Target, a reverse transcriptase zinc-binding domain-containing protein from Trifolium subterraneum (possibly just one domain of it): MLLGMQAILFCALCGDSVESVDHLFTSCDSIFRVWYKLARWLGFQFFSPNSITSLFEGFLGISMNRKFRLGWMLVWHAAVWAIWNSRNDIIFARGTVSIVDTLVEKVKLSSWKWFLAKNPGNPCSFYEWEVQPVLCWSR

Starting binder, a 113-residue nanobody: QVQLQESGGGLVQPGGSLRLSCAASGTTLSDFGVGWYRQAPGKERELVASIMMDDLILYAESVEGRFTISRDNVKNTLYLQMNSLKPEDTAMYYCRDDLTDSWGQGTQVTVSS

Folding the sequences together gives this model.
Amino acid sequence: MLLGMQAILFCALCGDSVESVDHLFTSCDSIFRVWYKLARWLGFQFFSPNSITSLFEGFLGISMNRKFRLGWMLVWHAAVWAIWNSRNDIIFARGTVSIVDTLVEKVKLSSWKWFLAKNPGNPCSFYEWEVQPVLCWSR
Amino acid sequence: QVQLQESGGGLVQPGGSLRLSCAASGTTLSDFGVGWYRQAPGKERELVASIMMDDLILYAESVEGRFTISRDNVKNTLYLQMNSLKPEDTAMYYCRDDLTDSWGQGTQVTVSS
């Protein structure tokens, strides 16, 4: 184990608060805006939750329409993955802070690619995915 | 047919430890997201810990440093090692597979002196 590697005291994305899972994924200003834009894209109401568990249950939890759950789960996983990788790229000096629109585009692209992999032969273009992904989910 | 079976719950004193298991059939736990949830009486069900794609692990703040989630892909089993248990950890604990939206029946954990 490398000695001298220090824990990050502040959020790598905003620099304003001590890092925590709940801050990184919910209350960080940039990340709040990512979720807001994703909610607008998917057509659901965004509430500002205090915790990642409330975020998950409020948007993508057990009360969601079963027919569309794969699509919503892909977007959820893509968002968490994009945010986590952005944090790691800063901490391990592999990049700089991604802006909100860059993170949103990464989420859209990753979720689309995963959707196509899970649904081979589905004629869902990236344009359709960006404009109205529910059409791809229902096909 | 997807089935998830939790086990390992019980009565334990504060500061004690328990290890929960969730054996899965009809799905492969390693393919998507899997996690542990809990529900205390009169409260909503909440995420405790999750293993995501690419083995990213998320913990609720209230359990971080005390609980460890893991899985055994050969046995198709998800685990939750629970250390330094507190009375507020008392709840029914559930396993969920995100891909199939499948839940187990739950295993009760009670932390009481």

The site is almost entirely helical. It offers nonpolar side chains such as the target's Phe56, Leu70, Met73 and Val80, along with His77 and the charged Glu57, Arg66 and Lys118. Residues are numbered sequentially along each chain, not by an antibody scheme. All structures and binding outcomes here are computed, not measured.

## Variant 1: positions 32 and 98

Phe32Leu changes the binder's CDR1 loop and Asp98Phe its CDR3. The starting design has no reliable placement on the target, so neither old residue has known contacts. The pair is predicted to improve binding and becomes the running best.

Leu32 rests against the target's Leu70 and Met73, and Phe98 against its Phe56 and Leu60. Replacing a charge with an aromatic ring plausibly suits this oily surface, though the comparison cannot separate the swaps.

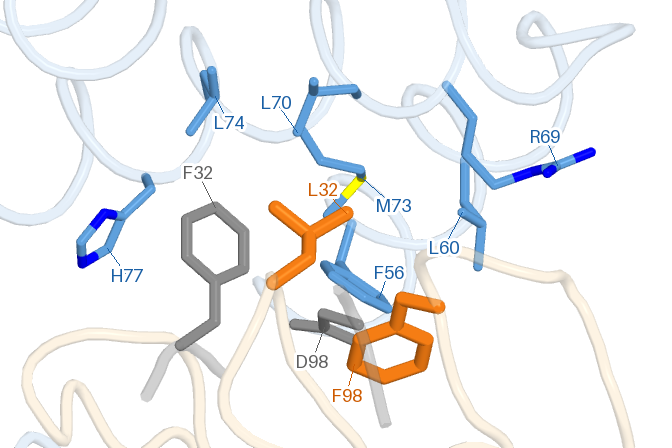
Phe32Leu and Asp98Phe near the target's Phe56, Leu60, Leu70 and Met73, with old side chains gray, new ones orange and target residues blue. In every panel, a dashed line is a polar contact in that particular model; only those that persist from model to model count as bonds in the text.

## Variant 2: positions 31 and 56

Asp31Glu lengthens a CDR1 residue whose backbone hydrogen-bonds to the target's Lys118. Leu56Phe enlarges a CDR2 residue lying against the target's His77 and Val80. Together they are predicted to improve binding, and both are kept.

The contact partners stay the same. The ring may cover its patch more fully, or the longer acid may reach toward the lysine more easily.

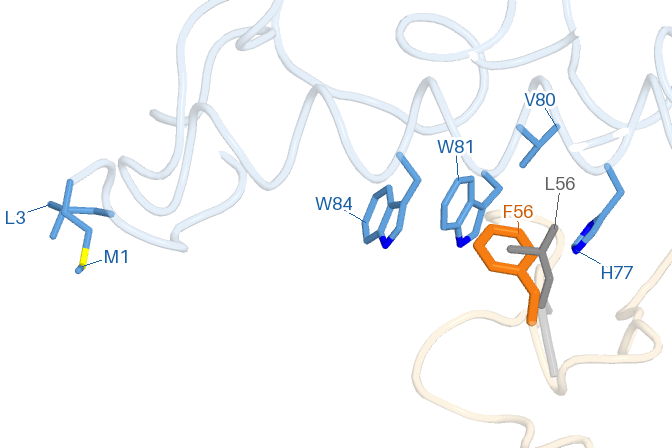
Leu56Phe beside the target's His77, Val80, Trp81 and Trp84.

## Variant 3: positions 96 and 100

Arg96Ser and Thr100Pro both alter CDR3. Arg96 forms a salt bridge with the target's Glu57 and leans on its Leu60, while Thr100 only grazes its Arg69. This combination is predicted to impair binding severely and is dropped.

No dependable pose remains. Serine cannot replace the salt bridge, and proline may distort the loop; either could be responsible.

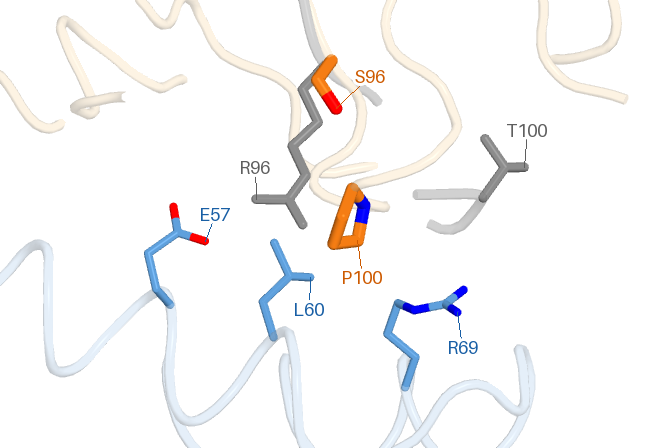
Arg96Ser and Thr100Pro laid onto the earlier pose, near the target's Glu57, Leu60 and Arg69.

## Variant 4: position 98

Phe98Asp restores the starting residue in place of the ring that contacts the target's Phe56 and Leu60. The reversal is predicted to impair binding greatly, so Phe98 stays.

The binder loses its defined placement. This lone swap shows that position 98 matters, probably because aspartate is costly to strip of water and offers little to a nonpolar patch.

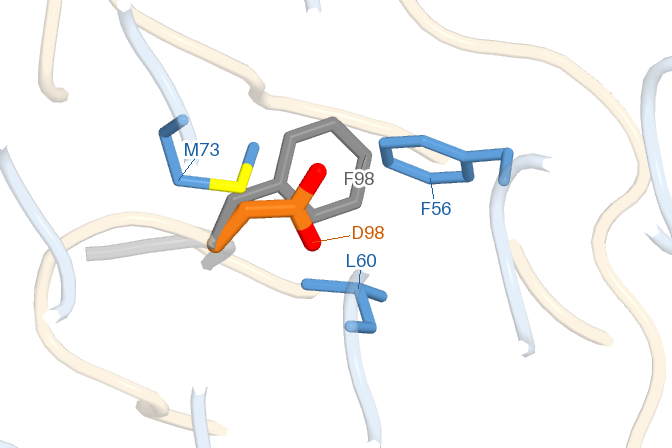
Phe98Asp near the target's Phe56, Leu60 and Met73.

## Variant 5: positions 59 and 100

Tyr59His changes a CDR2 residue with no consistent target contact, and Thr100Glu replaces the threonine that brushes the target's Arg69. Binding is predicted to improve, making this the running best.

His59 also lacks a consistent partner, but Glu100 lies along the target's Arg66 and forms a salt bridge with it. That charge pair is the likelier cause, although the swaps are not tested apart.

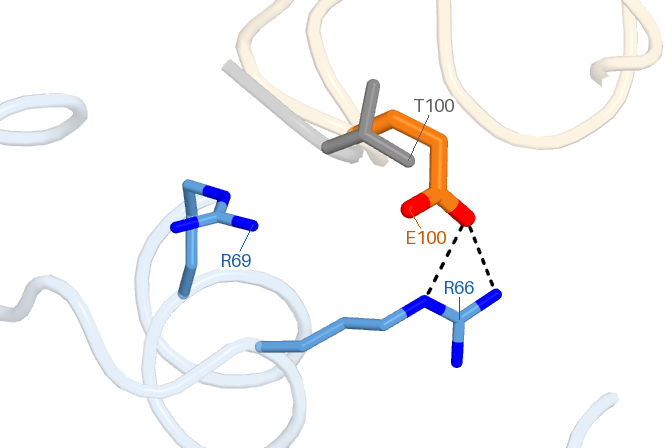
Thr100Glu beside the target's Arg66 and Arg69.

## Variant 6: positions 58 and 98

Leu58Tyr replaces a CDR2 residue touching the target's Ile52. Phe98Tyr adds a hydroxyl to the ring against the target's Phe56 and Leu60, at a position whose backbone now hydrogen-bonds to its Arg69. The two tyrosines are predicted to impair binding, and neither is retained.

Tyr58 adds the target's Thr53 as a partner, while Tyr98 keeps its packing but loses the hydrogen bond. The binder's Met52 gains contact with the target's Phe56, but its framework residues Tyr37 and Leu47 stop packing against the target's Glu57 and Phe56. The extra bulk may nudge the binder into a poorer fit.

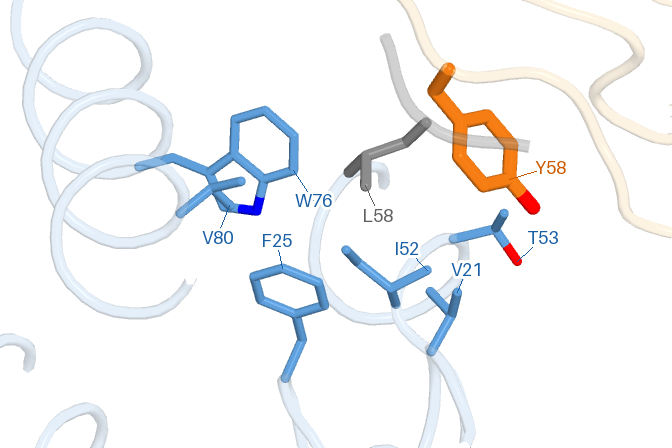
Leu58Tyr near the target's Phe25, Ile52, Thr53 and Val80.

## Variant 7: positions 56 and 58

Phe56Gly removes the binder's ring from the target's His77 and Val80, and Leu58Arg puts a charge where leucine meets the target's Ile52. Predicted to impair binding sharply, the variant is discarded.

It has no trustworthy pose. Glycine presumably leaves a gap, and arginine is a poor match for nonpolar neighbours.

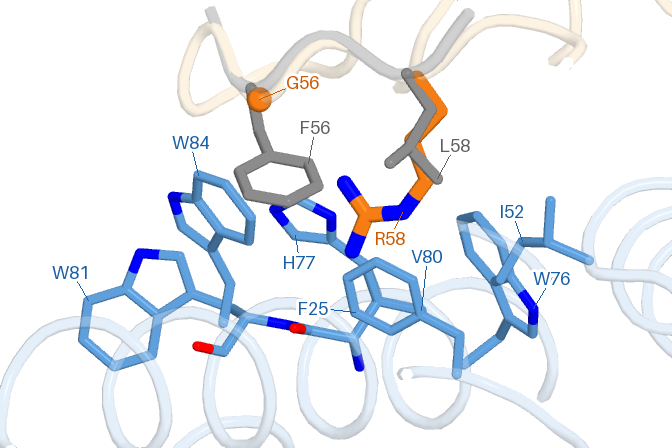
Phe56Gly and Leu58Arg laid onto the earlier pose, near the target's Ile52, His77, Val80 and Trp81.

## Variant 8: positions 31 and 32

In the running best, Glu31 meets the target's Lys118 through both a backbone hydrogen bond and a salt bridge, and Leu32 touches its Met73. Glu31Ile and Leu32Phe together are predicted to impair binding, so the running best stands.

Ile31 keeps the hydrogen bond but cannot pair charges, and the binder's Met53 also loses contact with Lys118. Phe32 reaches the target's Leu70, Met73 and Leu74. Its broader contact may fail to repay the losses at the lysine, or the ring may itself fit poorly.

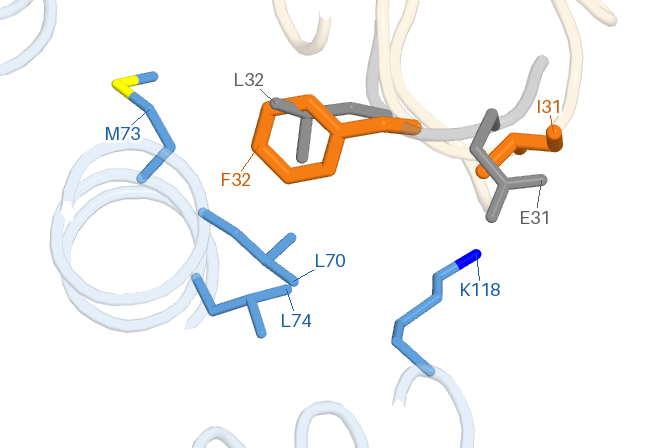
Glu31Ile and Leu32Phe near the target's Leu70, Met73, Leu74 and Lys118.

## Variant 9: positions 96 and 99

Arg96Gln neutralizes the partner of the target's Glu57. Leu99Trp enlarges a CDR3 residue that nestles against the target's Arg66 and Leu70 and hydrogen-bonds through its backbone to Arg69. The swaps are predicted to impair binding heavily and are set aside.

No reliable pose emerges. The missing salt bridge is a suspect, as in variant 3, but tryptophan may also crowd the site.

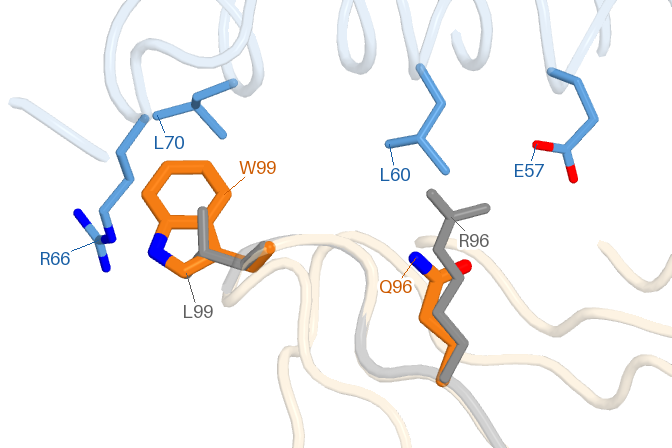
Arg96Gln and Leu99Trp laid onto the earlier pose, near the target's Glu57, Leu60, Arg66 and Leu70.

## Variant 10: positions 54 and 100

Asp54Ser shortens a CDR2 residue that touches and hydrogen-bonds to the target's His77. Glu100Asp shortens the acid paired with its Arg66. Predicted binding is essentially unchanged, and the running best remains.

Both new residues lose some packing, but Ser54 keeps the hydrogen bond and Asp100 the salt bridge. These polar links seem to matter more than the lost packing.

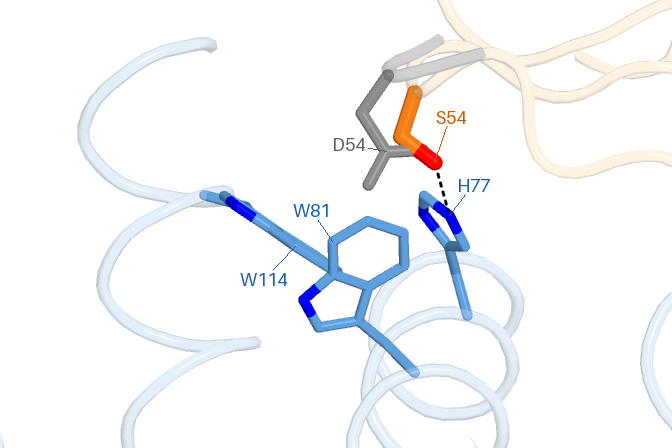
Asp54Ser beside the target's His77, Trp81 and Trp114.

## Variant 11: positions 99 and 100

Leu99Tyr replaces the leucine against the target's Arg66 and Leu70, and Glu100Asp again shortens the partner of Arg66. This pairing is predicted to impair binding and is not adopted.

Tyr99 retains leucine's contacts, but Asp100 now only skims the target's Arg66 and Arg69. Since aspartate holds the salt bridge in variant 10, the neighbouring ring may be pushing the shorter acid out of reach.

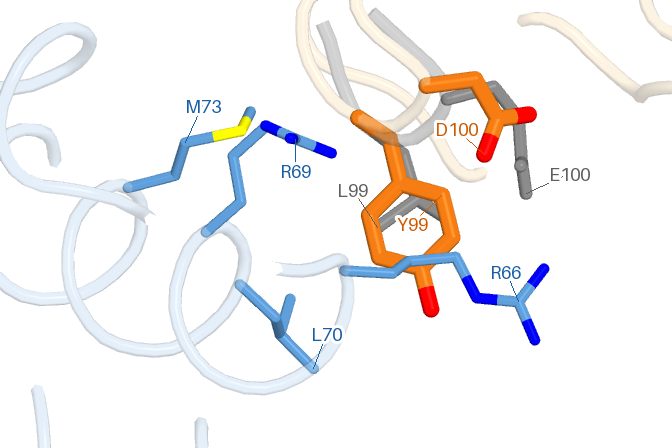
Leu99Tyr and Glu100Asp near the target's Arg66, Arg69, Leu70 and Met73.

## Variant 12: positions 96 and 99

Arg96Glu reverses the charge facing the target's Glu57, while Leu99Lys replaces the leucine touching its Arg66 and Leu70. The result is predicted to impair binding drastically, and both swaps are rejected.

The complex has no well-defined arrangement. In the earlier pose each new residue would face a like charge, so repulsion is a reasonable explanation.

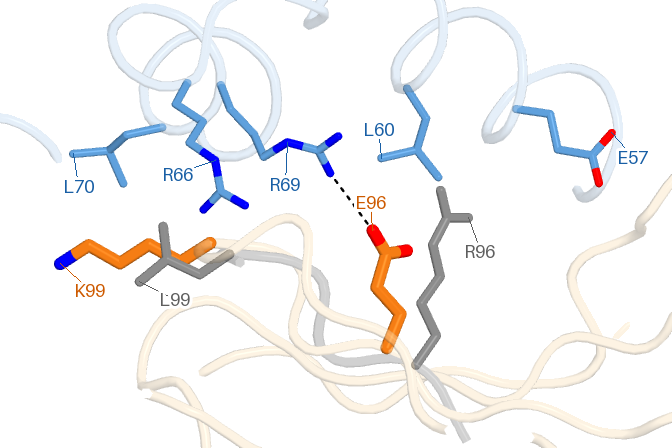
Arg96Glu and Leu99Lys laid onto the earlier pose, near the target's Glu57, Arg66, Arg69 and Leu70.

## Variant 13: positions 98 and 100

Phe98Ser takes the ring away from the target's Phe56 and Leu60, and Glu100Arg reverses the charge paired with its Arg66. Binding is predicted to be strongly impaired, leaving the running best in place.

No pose can be trusted. Losing the ring echoes variant 4, and an arginine among the target's arginines probably adds repulsion.

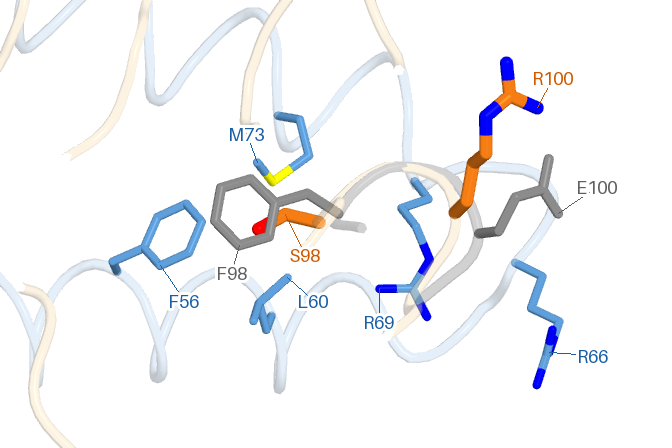
Phe98Ser and Glu100Arg near the target's Phe56, Leu60, Arg66 and Arg69.

## Variant 14: positions 52 and 53

Met52Leu and Met53Asp alter adjacent CDR2 residues. Met52 touches the target's His77, and Met53 lies against its Leu74, Trp114 and Lys118. The pair is predicted to impair binding markedly and is not carried forward.

The binder finds no reliable placement. Despite the nearby lysine, aspartate probably suits the largely nonpolar surroundings badly, though branched leucine could also fit less well than flexible methionine.

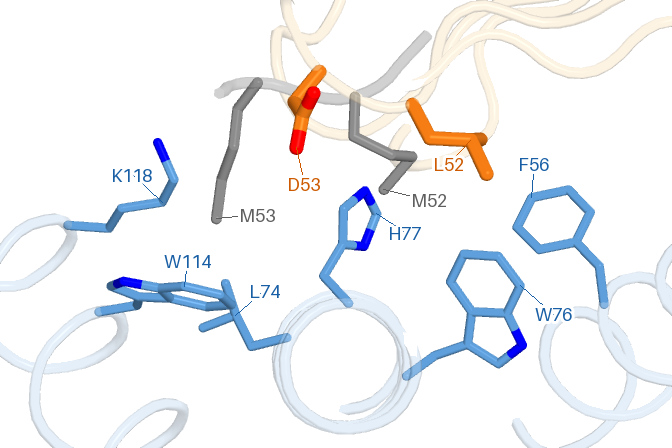
Met52Leu and Met53Asp near the target's Leu74, His77, Trp114 and Lys118.

## Variant 15: position 57

Ile57Thr makes a CDR2 residue smaller and more polar; the isoleucine has no consistent contact with the target. The swap is predicted to improve binding greatly and gives a new running best.

Thr57 has no consistent partner either, yet the binder's Leu32 gains the target's Leu74, its Phe56 gains Trp81, and its Leu58 gains Val80. The effect appears indirect, perhaps a resettling of the loop, and the contacts do not reveal how it arises.

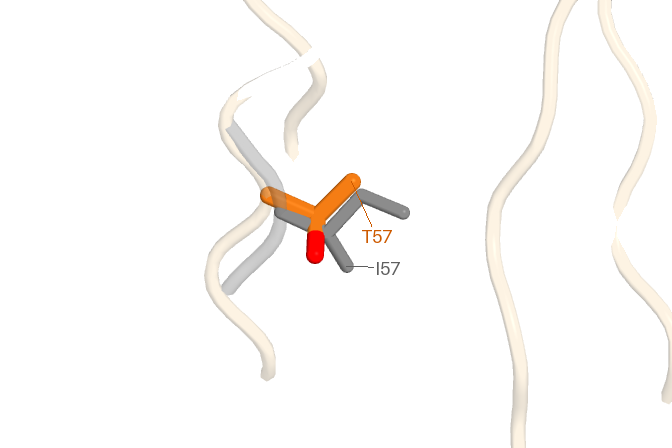
Ile57Thr, with no target residue close enough to be drawn.

## What the target asks of a binder

The best design overall is variant 15: QVQLQESGGGLVQPGGSLRLSCAASGTTLSELGVGWYRQAPGKERELVASIMMDDFTLHAESVEGRFTISRDNVKNTLYLQMNSLKPEDTAMYYCRDFLEDSWGQGTQVTVSS

It carries Asp31Glu, Phe32Leu, Leu56Phe, Ile57Thr, Tyr59His, Asp98Phe and Thr100Glu. It has a confidently modelled interface and is predicted to bind far better than the start.

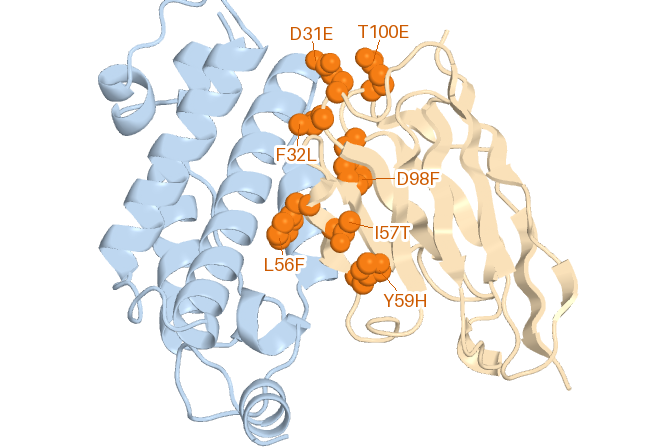
The final complex, with the target pale blue, the binder pale orange and the side chains that differ from the start as orange spheres.

The predictions favor nonpolar side chains across the helical face. The binder's Phe98 meets the target's Phe56, and the binder's own Phe56 covers His77, Val80, Trp81 and Trp84. Leucines at binder positions 32, 58 and 99 and methionines at 52 and 53 extend this packing, supported by framework Tyr37 and Leu47.

They also favor complementary charges: the binder's Arg96 against the target's Glu57, Glu31 against Lys118, and Glu100 against Arg66. Binder position 54 accepts aspartate or serine to hydrogen-bond with the target's His77, and threonine is preferred to isoleucine at 57, just outside the contact surface.

The changes to avoid are removing the rings at binder positions 56 and 98, putting charges on nonpolar patches, breaking the salt bridges, and replacing the interface leucines with aromatics. Only positions 57 and 98 are tested alone, so the other preferences are inferences from paired swaps and modelled contacts.